# Nanobody design against pyrimidine/purine nucleoside phosphorylase

The target was pyrimidine/purine nucleoside phosphorylase from Pseudomonadota. Its binding site consisted mostly of beta strands, with a few adjoining loop residues.

Target sequence: MTEKALIEGVSVAKEANVYFGGKCVSHGITLADGSRKSVGVIMPATLTFTTGAPEVMEIVAGACSVRMGGEAEWRNFEAGQTFNVAGSSSFDIQVVGSPMHYVCHFG

Starting nanobody (VHH): QVQLVESGGGLVQVGGSLRLSCVVSGSIFSTFVIGWYRQAPGKRREMVADIMGSDSTDYAGSVKGRFTISRDNAKKTSYLQMNNVKPEDTGVYYCRLISFEGYWGQGTQVTVSS

A model of the two together, with the target as the first chain:
């Protein structure tokens, strides 16, 4: 059994969220308690995302570098790590070589 | 609360021009990332153009060379300049804050008449 590799018992939005011409693609999911997340992939690229509400990015596979809006430094993250993004903010994310897989936790 | 409101839609003749506006209200980052999408009758919503915080732009092939996206950060407004419009440009145009949670406007109708 591949524990922790699966999110079980969810509703999956059939229509994907497509960003930047397909460089990032995700599906929204709704858990049994009504909470929402998205599960996605970022292809090799450097992209920028804006936040309304705060987010926690969980890296499931691959790696990325992240630079928070207003900051100069990049921080590296790999599978098993998370990073937080404040609400009403922005971040740059860079994926090199291989696709990066993530879960985005809202709230 | 982040909200987006589109305006500037209407009737336009083939070959004509129209400028759409999208005003973002609420607390957002100064160099917000925004895109324009459209939905024609009977079709799925498709990307038209986006503009990144760096002002880098990208366009759907069907509009490249005819449409121009821009952003005025001080006014929290994005513009979509539509030139040389064609019948296939008819649809509801939406602006979107490029964020994982997804913030969309309610849309503005563009109708291209011959």
């Amino acid at each position: 059994m591949t524990e922790k590799a699966l999110i079980e018992g969810v509703s999956v939005a059939k229509e994907a969220n497509v960003y930047f011409g397909g460089k990032c693609v995700s599906h929204g999911i709704t858990l049994a308690d009504g909470s929402r997340k998205s599960v996605g992939v970022i292809m090799p690229a450097t992209l920028t995302f804006t936040t309304g509400a705060p987010e926690v990015m969980e890296i499931v596979a691959g790696a990325c570098s992240v630079r928070m809006g207003g900051e100069a430094e990049w921080r590296n993250f790999e599978a098993g790590q998370t990073f937080n993004v404040a609400g009403s903010s922005s971040f740059d994310i860079q994926v090199v070589g291989s696709p990066m897989h993530y879960v985005c936790h809202f709230g | 609360q982040v909200q987006l409101v589109e305006s500037g839609g209407g009737l336009v003749q083939v070959g004509g021009s129209l400028r759409l506006s999208c005003v973002v209200s609420g607390s957002i980052f100064s160099t917000f990332v925004i895109g324009w999408y459209r939905q024609a009758p009977g079709k799925r919503r498709e990307m038209v153009a986006d503009i990144m915080g760096s002002d880098s732009t990208d366009y759907a092939g069907s509009v490249k060379g005819r449409f121009t996206i821009s952003r005025d950060n001080a006014k929290k407004t994005s513009y979509l300049q539509m030139n040389n419009v064609k019948p296939e440009d008819t649809g509801v145009y939406y602006c979107r804050l490029i964020s994982f949670e997804g913030y969309w406007g309610q849309g503005t109708q563009v109708t291209v008449s011959s």

Residues are numbered sequentially along each chain, not by an antibody scheme. All structures and binding outcomes here were computed, and none was measured. Every mutation was in the binder, and each variant was compared with the parent sequence, the best design up to that point.

## CDR3 and the face around Tyr19

The first variant had alanine in place of Phe100 and threonine in place of Tyr103, both in CDR3. Phe100 had sat in a largely hydrophobic pocket formed by target residues including Tyr19, Phe49, Met57, Tyr102 and Phe106, while Tyr103 lay against target Gly52. The modelled interface was plausibly far less stable, and no reliable arrangement emerged. Emptying the pocket was a likely cause, although the mutations were not separated.

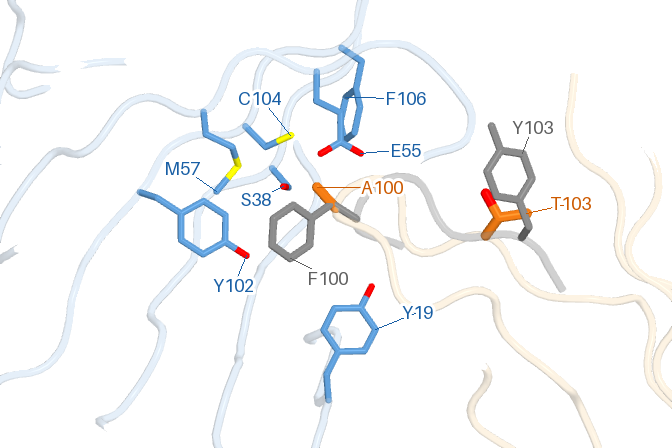
Alanine at 100 and threonine at 103, with target Tyr19, Met57, Tyr102 and Phe106; old side chains are gray, new ones orange and target residues blue. In every panel, a dashed line is a polar contact in that particular model; only those that persist from model to model count as bonds in the text.

Tryptophan in place of Phe100 put a larger aromatic ring at the same pocket. The complex was predicted to form much less readily. The binder could not be placed with confidence, suggesting that the indole was too bulky or the wrong shape.

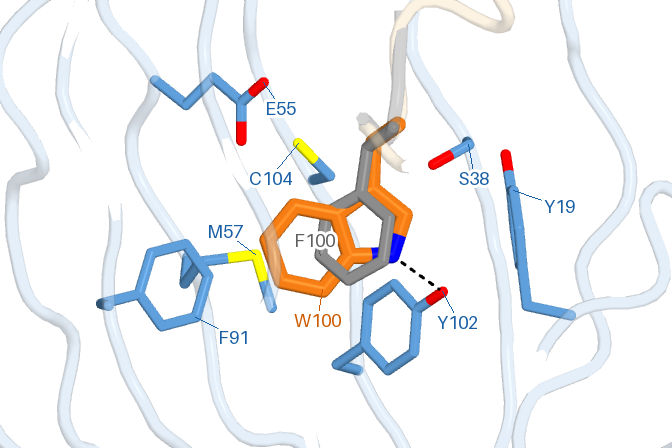
Tryptophan at 100, with target Tyr19, Met57, Phe91 and Tyr102.

Next came methionine in place of Ile98, a CDR3 residue that touched target Tyr19, Phe20 and Phe49 and shared a backbone hydrogen bond with target Thr50. It produced a predicted gain in binding and became the parent sequence. Met98 kept all but the Phe49 contact, and binder Met52 lost touch with target Thr48. The contacts did not explain the gain, though an unbranched chain may have settled more easily against the rings.

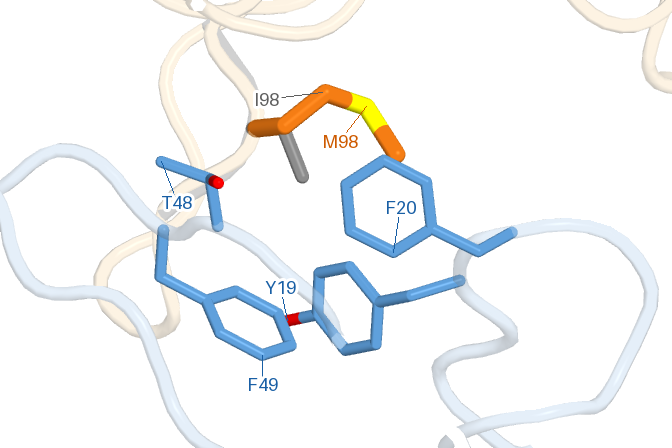
Methionine at 98, with target Tyr19, Phe20 and Phe49.

Isoleucine in place of Ser99, whose backbone hydrogen-bonded to target Tyr19, was paired with glycine in place of the pocket residue Phe100. The computed effect was strongly detrimental, leaving no dependable model of the complex. Glycine would leave the pocket empty and loosen the loop, but isoleucine may also have contributed.

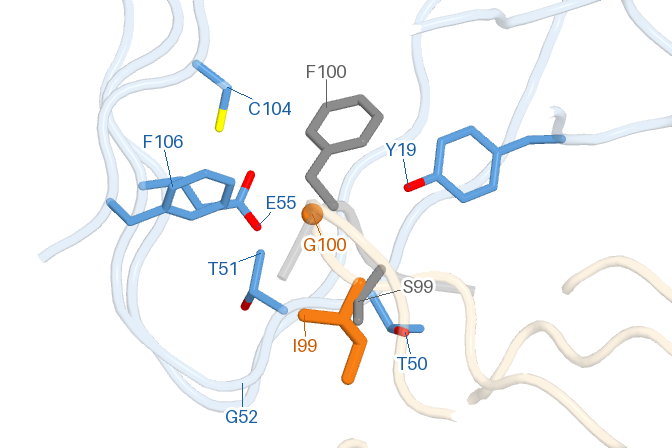
Isoleucine at 99 and glycine at 100, with target Tyr19, Thr50 and Phe106.

Another variant had proline in place of Phe100, again at the pocket, and aspartate in place of Glu101, which touched target Phe106 and hydrogen-bonded to the backbone of target Ala53. It was classed as sharply reducing predicted affinity. The binder's position was unresolved. Proline probably could not fill the pocket, and aspartate may have been too short to reach Ala53.

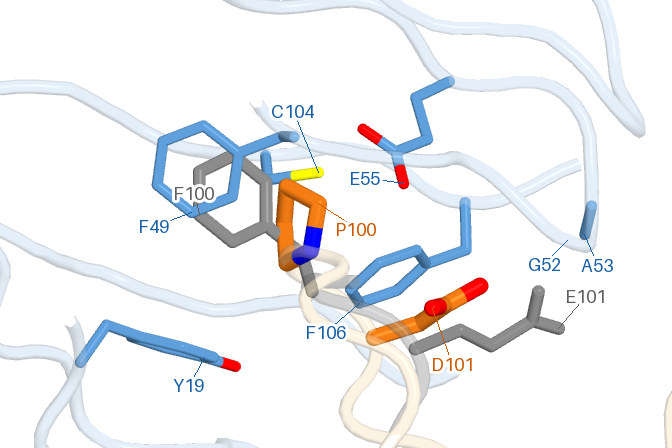
Proline at 100 and aspartate at 101, with target Phe49, Ala53 and Phe106.

## CDR1 and CDR2 along Thr48 and Ser90

Alanine in place of Val33 in CDR1 came with serine in place of Gly53 in CDR2. Val33 had touched target Phe20 and Thr48, its backbone hydrogen-bonding to target Thr50, whereas Gly53 had no lasting contact. The pair raised predicted binding and was carried forward. Ala33 gave up only Phe20, Ser53 met Thr48 and hydrogen-bonded to target Ser90, and binder Glu101 gained a bond to the backbone of target Gly52. A small hydroxyl side chain plausibly suited this polar surface, though neither mutation was tested alone.

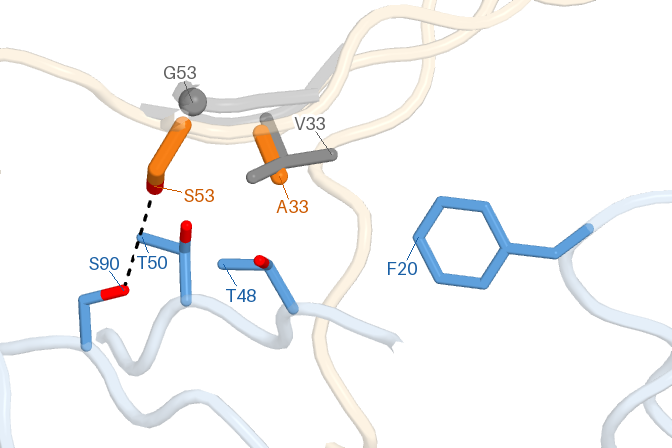
Alanine at 33 and serine at 53, with target Phe20, Thr48, Thr50 and Ser90.

In CDR2, tyrosine in place of Asp50, which lay against target Phe20, accompanied phenylalanine in place of Ser53, the partner of target Thr48 and Ser90. The predicted interface was much less stable. Tyr50 still met Phe20, and Phe53 touched Thr48 and bonded to it through the backbone, but the Ser90 bond disappeared, as did one from binder Ser27 to target Ser88. The added rings may have crowded this edge.

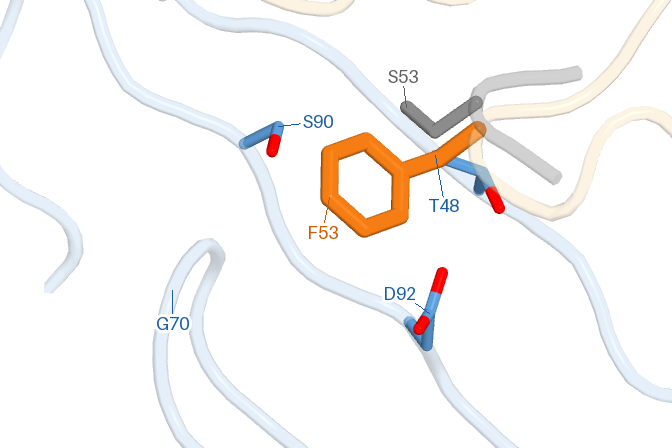
Phenylalanine at 53, with target Thr48 and Ser90.

A CDR1 variant had leucine in place of both Ile28, which touched target Thr50, and Phe29, which rested on target Gly69, Ser89 and Ser90. Its complex was expected to form far less readily. Leu28 only grazed target Ser88, Leu29 lay against Thr50, Ser88 and Ser89, and binder Ser27 lost its hydrogen bonds to Ser88. The loop appeared to have shifted into a poorer fit.

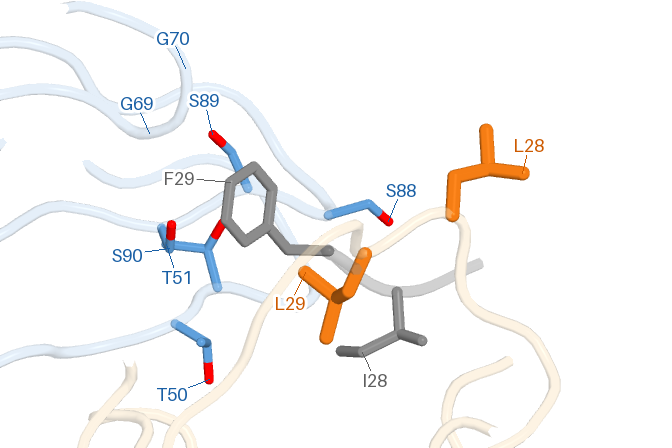
Leucines at 28 and 29, with target Thr50, Ser88, Ser89 and Ser90.

## CDR3 beside Val18, Tyr19 and Phe20

Isoleucine in place of Met98, which lay on target Tyr19 and Phe20, was combined with proline in place of Phe100 at the pocket. Introduced into the parent sequence, they produced a large predicted loss in binding, with no trustworthy placement. Isoleucine had been accommodated in the starting complex, making proline the likelier cause.

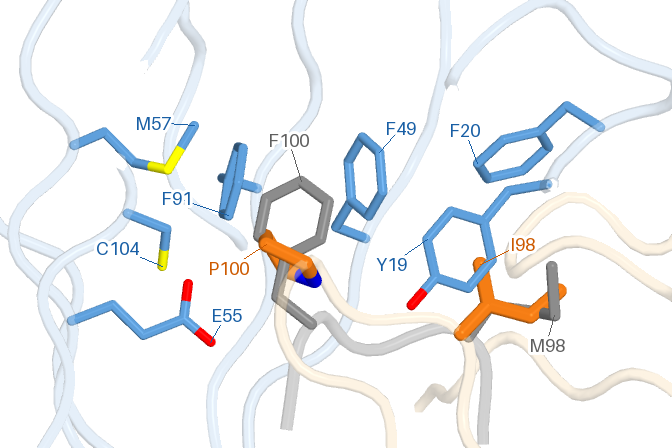
Isoleucine at 98 and proline at 100, with target Tyr19, Phe20 and Phe49.

Proline in place of Arg96 changed a CDR3 residue that rested on target Tyr19 and hydrogen-bonded to the backbone of target Val18. The modelled effect was severely detrimental. Pro96 held no steady contact, and binder Phe100 left Tyr19 while picking up target Ile42. New bonds from framework Tyr37 to the target backbone at Val18 and Phe20 did not compensate. Arginine's reach was probably needed, and proline may also have distorted the base of the loop.

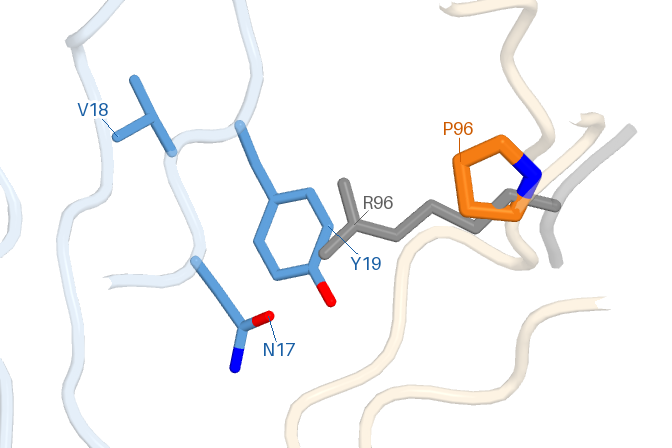
Proline at 96, with target Asn17, Val18 and Tyr19.

## The three loops around Thr50

Tyrosine in place of Phe32 altered a CDR1 residue that only brushed target Thr50. It was classed as roughly neutral for predicted affinity and was not retained. Tyr32 remained peripheral, grazing target Thr48 and Thr50. Binder Ser27 lost its bonds to target Ser88, but new contacts may have offset this, including a backbone bond from binder Thr31 to target Ser90 and a salt bridge from binder Asp58 to target Lys23.

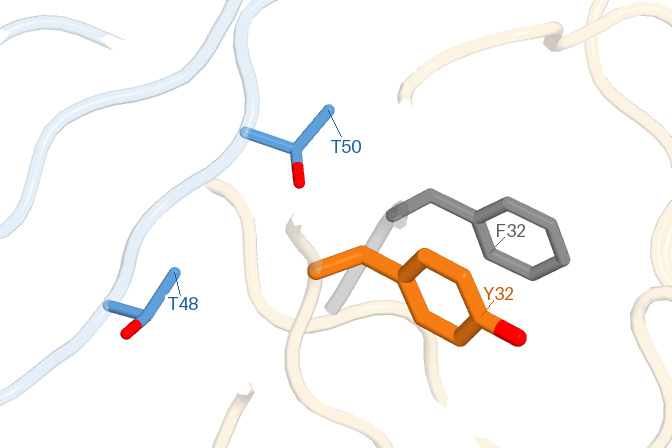
Tyrosine at 32, with target Thr48 and Thr50.

Asparagine in place of Leu97, a CDR3 residue lying against target Thr50, came with arginine in place of the pocket residue Phe100. Together they greatly lowered predicted binding. Asn97 hydrogen-bonded to Thr50, and Arg100 occupied the pocket without touching target Tyr19, Cys24 or Cys104. CDR1 also lost contacts with target Ser88 and Gly69. Burying a charge among hydrophobic side chains was probably costly, although the share due to Asn97 was unknown.

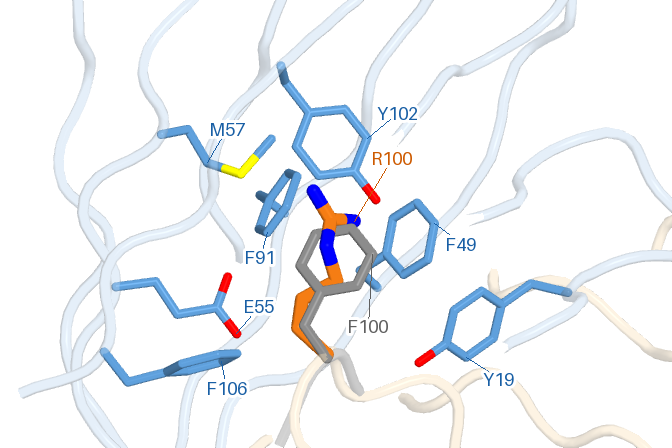
Arginine at 100, with target Phe49, Met57, Tyr102 and Phe106.

Lysine in place of Phe29, which covered target Gly69, Ser89 and Ser90, was tried with asparagine in place of Ser53, which met target Thr48 and Ser90. The modelled interface was plausibly less stable. Asn53 preserved serine's contacts, whereas Lys29 touched only Ser89, and binder Ser27 lost a bond to target Ser88. An unpaired lysine charge was one possible reason.

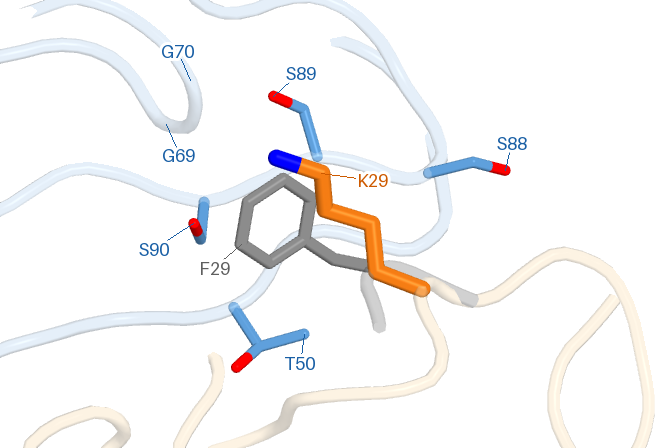
Lysine at 29, with target Gly69, Ser89 and Ser90.

Tyrosine in place of Phe32, at the fringe of target Thr50, returned alongside methionine in place of Phe100 in the pocket. The complex was predicted to form much less readily. Tyr32 settled against Thr50, and Met100 reached much of the pocket but no longer lay against target Tyr19, instead bonding to it through the backbone. Since Tyr32 alone had been about neutral, methionine was probably responsible, being a poor substitute for a flat, rigid ring.

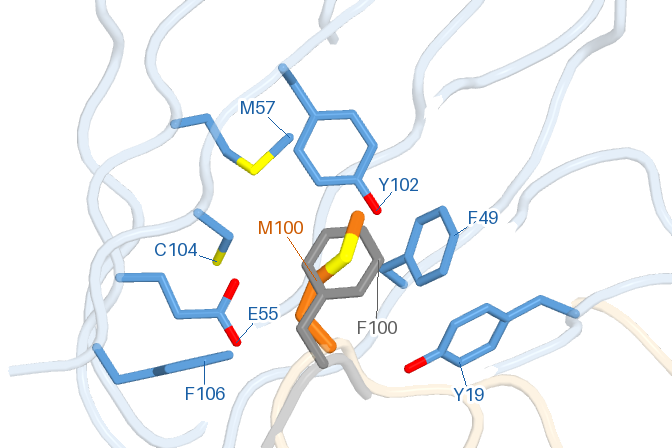
Methionine at 100, with target Tyr19, Phe49, Met57 and Phe106.

Glycine in place of Ser53 and isoleucine in place of Met98 restored two starting residues. Serine had contacted target Thr48 and Ser90, and methionine target Tyr19 and Phe20. The pair produced a loss in predicted binding. Gly53 hardly reached Thr48 and made no Ser90 bond, while Ile98 exchanged Tyr19 for target Phe49. This agreed with the earlier gains without showing which reversal mattered more.

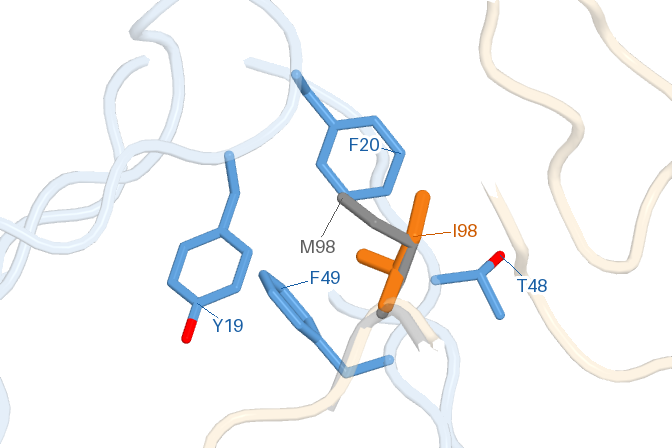
Isoleucine at 98, with target Tyr19, Phe20 and Phe49.

In CDR1, valine in place of Phe29, which spanned target Gly69, Ser89 and Ser90, was paired with methionine in place of Phe32, which skimmed target Thr50. The computed effect was favorable, and this became the parent sequence. Val29 touched only Ser89, and Met32 stayed marginal, so the contacts did not account for the gain. They did suggest that a ring at 29 was dispensable.

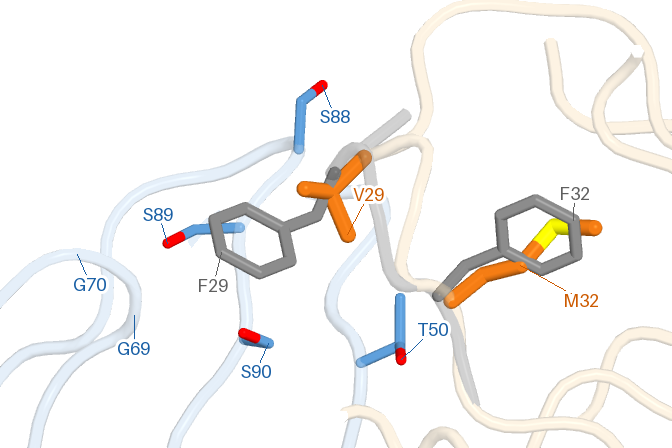
Valine at 29 and methionine at 32, with target Thr50, Gly69, Ser89 and Ser90.

## Phe20 and the neighboring pocket

On this parent sequence, isoleucine in place of Met98, beside target Tyr19 and Phe20, was again combined with proline in place of Phe100 in the pocket. The variant was classed as strongly reducing predicted affinity, and no convincing complex emerged. The altered CDR1 apparently could not make up for the changes in CDR3.

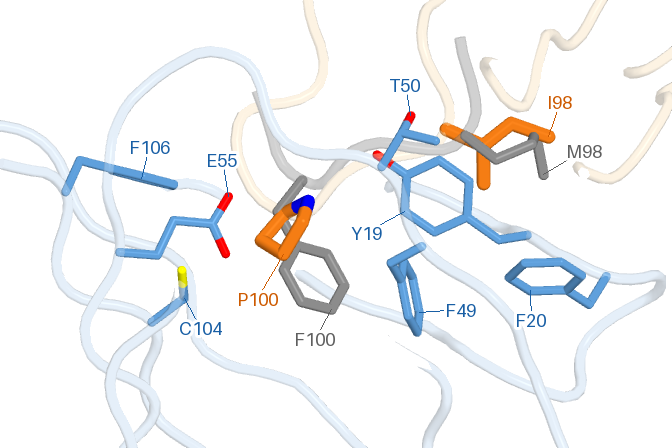
Isoleucine at 98 and proline at 100, with target Tyr19, Phe20, Phe49 and Phe106.

Leucine in place of Met52, a CDR2 residue spanning target Phe20, Leu47 and Thr48, came with methionine in place of the pocket residue Phe100. They markedly lowered predicted binding. Leu52 kept only Phe20, binder Asp50 lost touch with that ring, and Met100 stayed in the pocket without contacting target Tyr19. Both leucine's shorter reach and the missing aromatic ring may have contributed.

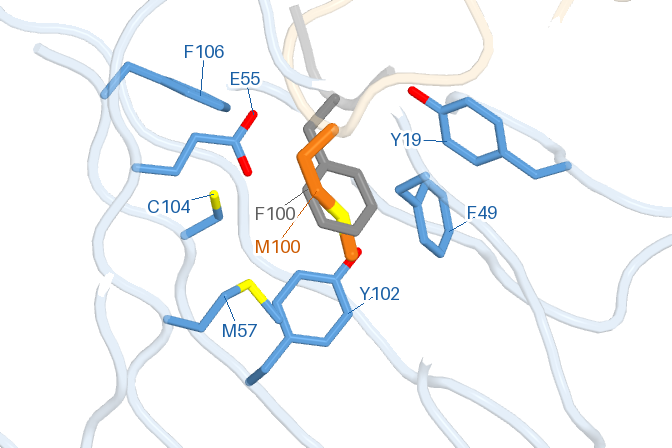
Methionine at 100, with target Tyr19, Phe49, Met57 and Tyr102.

Tryptophan in place of Met98 changed the residue lying on target Tyr19 and Phe20 and pairing with the backbone of target Thr50. The predicted interface was far less stable, with no reliable binding position. A space that accepted isoleucine or methionine was probably too tight for an indole.

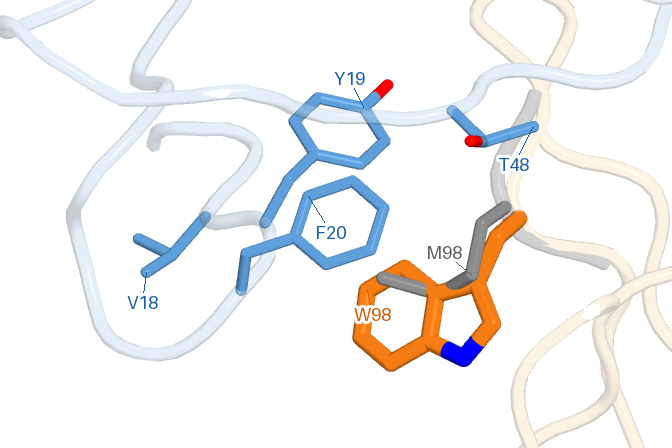
Tryptophan at 98, with target Val18, Tyr19, Phe20 and Thr48.

## The resulting interface

The best design carried Val29, Met32, Ala33, Ser53 and Met98. It was predicted to bind far better than the starting nanobody, with a confidently modelled interface.

Final sequence: QVQLVESGGGLVQVGGSLRLSCVVSGSIVSTMAIGWYRQAPGKRREMVADIMSSDSTDYAGSVKGRFTISRDNAKKTSYLQMNNVKPEDTGVYYCRLMSFEGYWGQGTQVTVSS

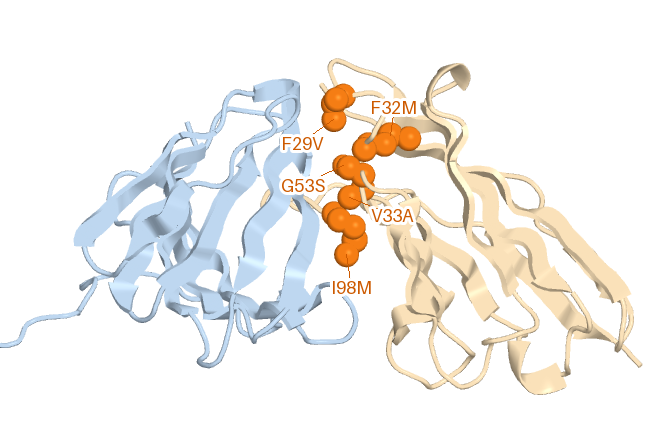
The final complex, with the target pale blue, the binder pale orange and side chains that differ from the start as orange spheres.

The predictions favored an interface centered on CDR3, with binder Phe100 in the pocket bounded by target Tyr19, Phe49, Met57, Tyr102 and Phe106. Every variant that replaced it fared far worse, whether the substitute was small, flexible, charged or larger, although only tryptophan was tested alone. Nearby, they favored arginine at binder position 96, reaching the backbone of target Val18, and slender methionine at 98, lying on target Tyr19 and Phe20. Backbone hydrogen bonds from binder positions 33 and 98 to target Thr50, and from 99 to target Tyr19, were present in both the starting and final models.

Around this core, the favored binder kept Met52 across target Phe20, Leu47 and Thr48 and used compact residues at 29, 33 and 53, though the evidence came from paired mutations. Ser53 still touched target Thr48 in the final model, but its Ser90 bond did not persist. Position 32 was comparatively tolerant. The predictions argued against proline at 96 or 100, tryptophan at 98 or 100, a charge in the pocket, and aromatic rings added together at 50 and 53.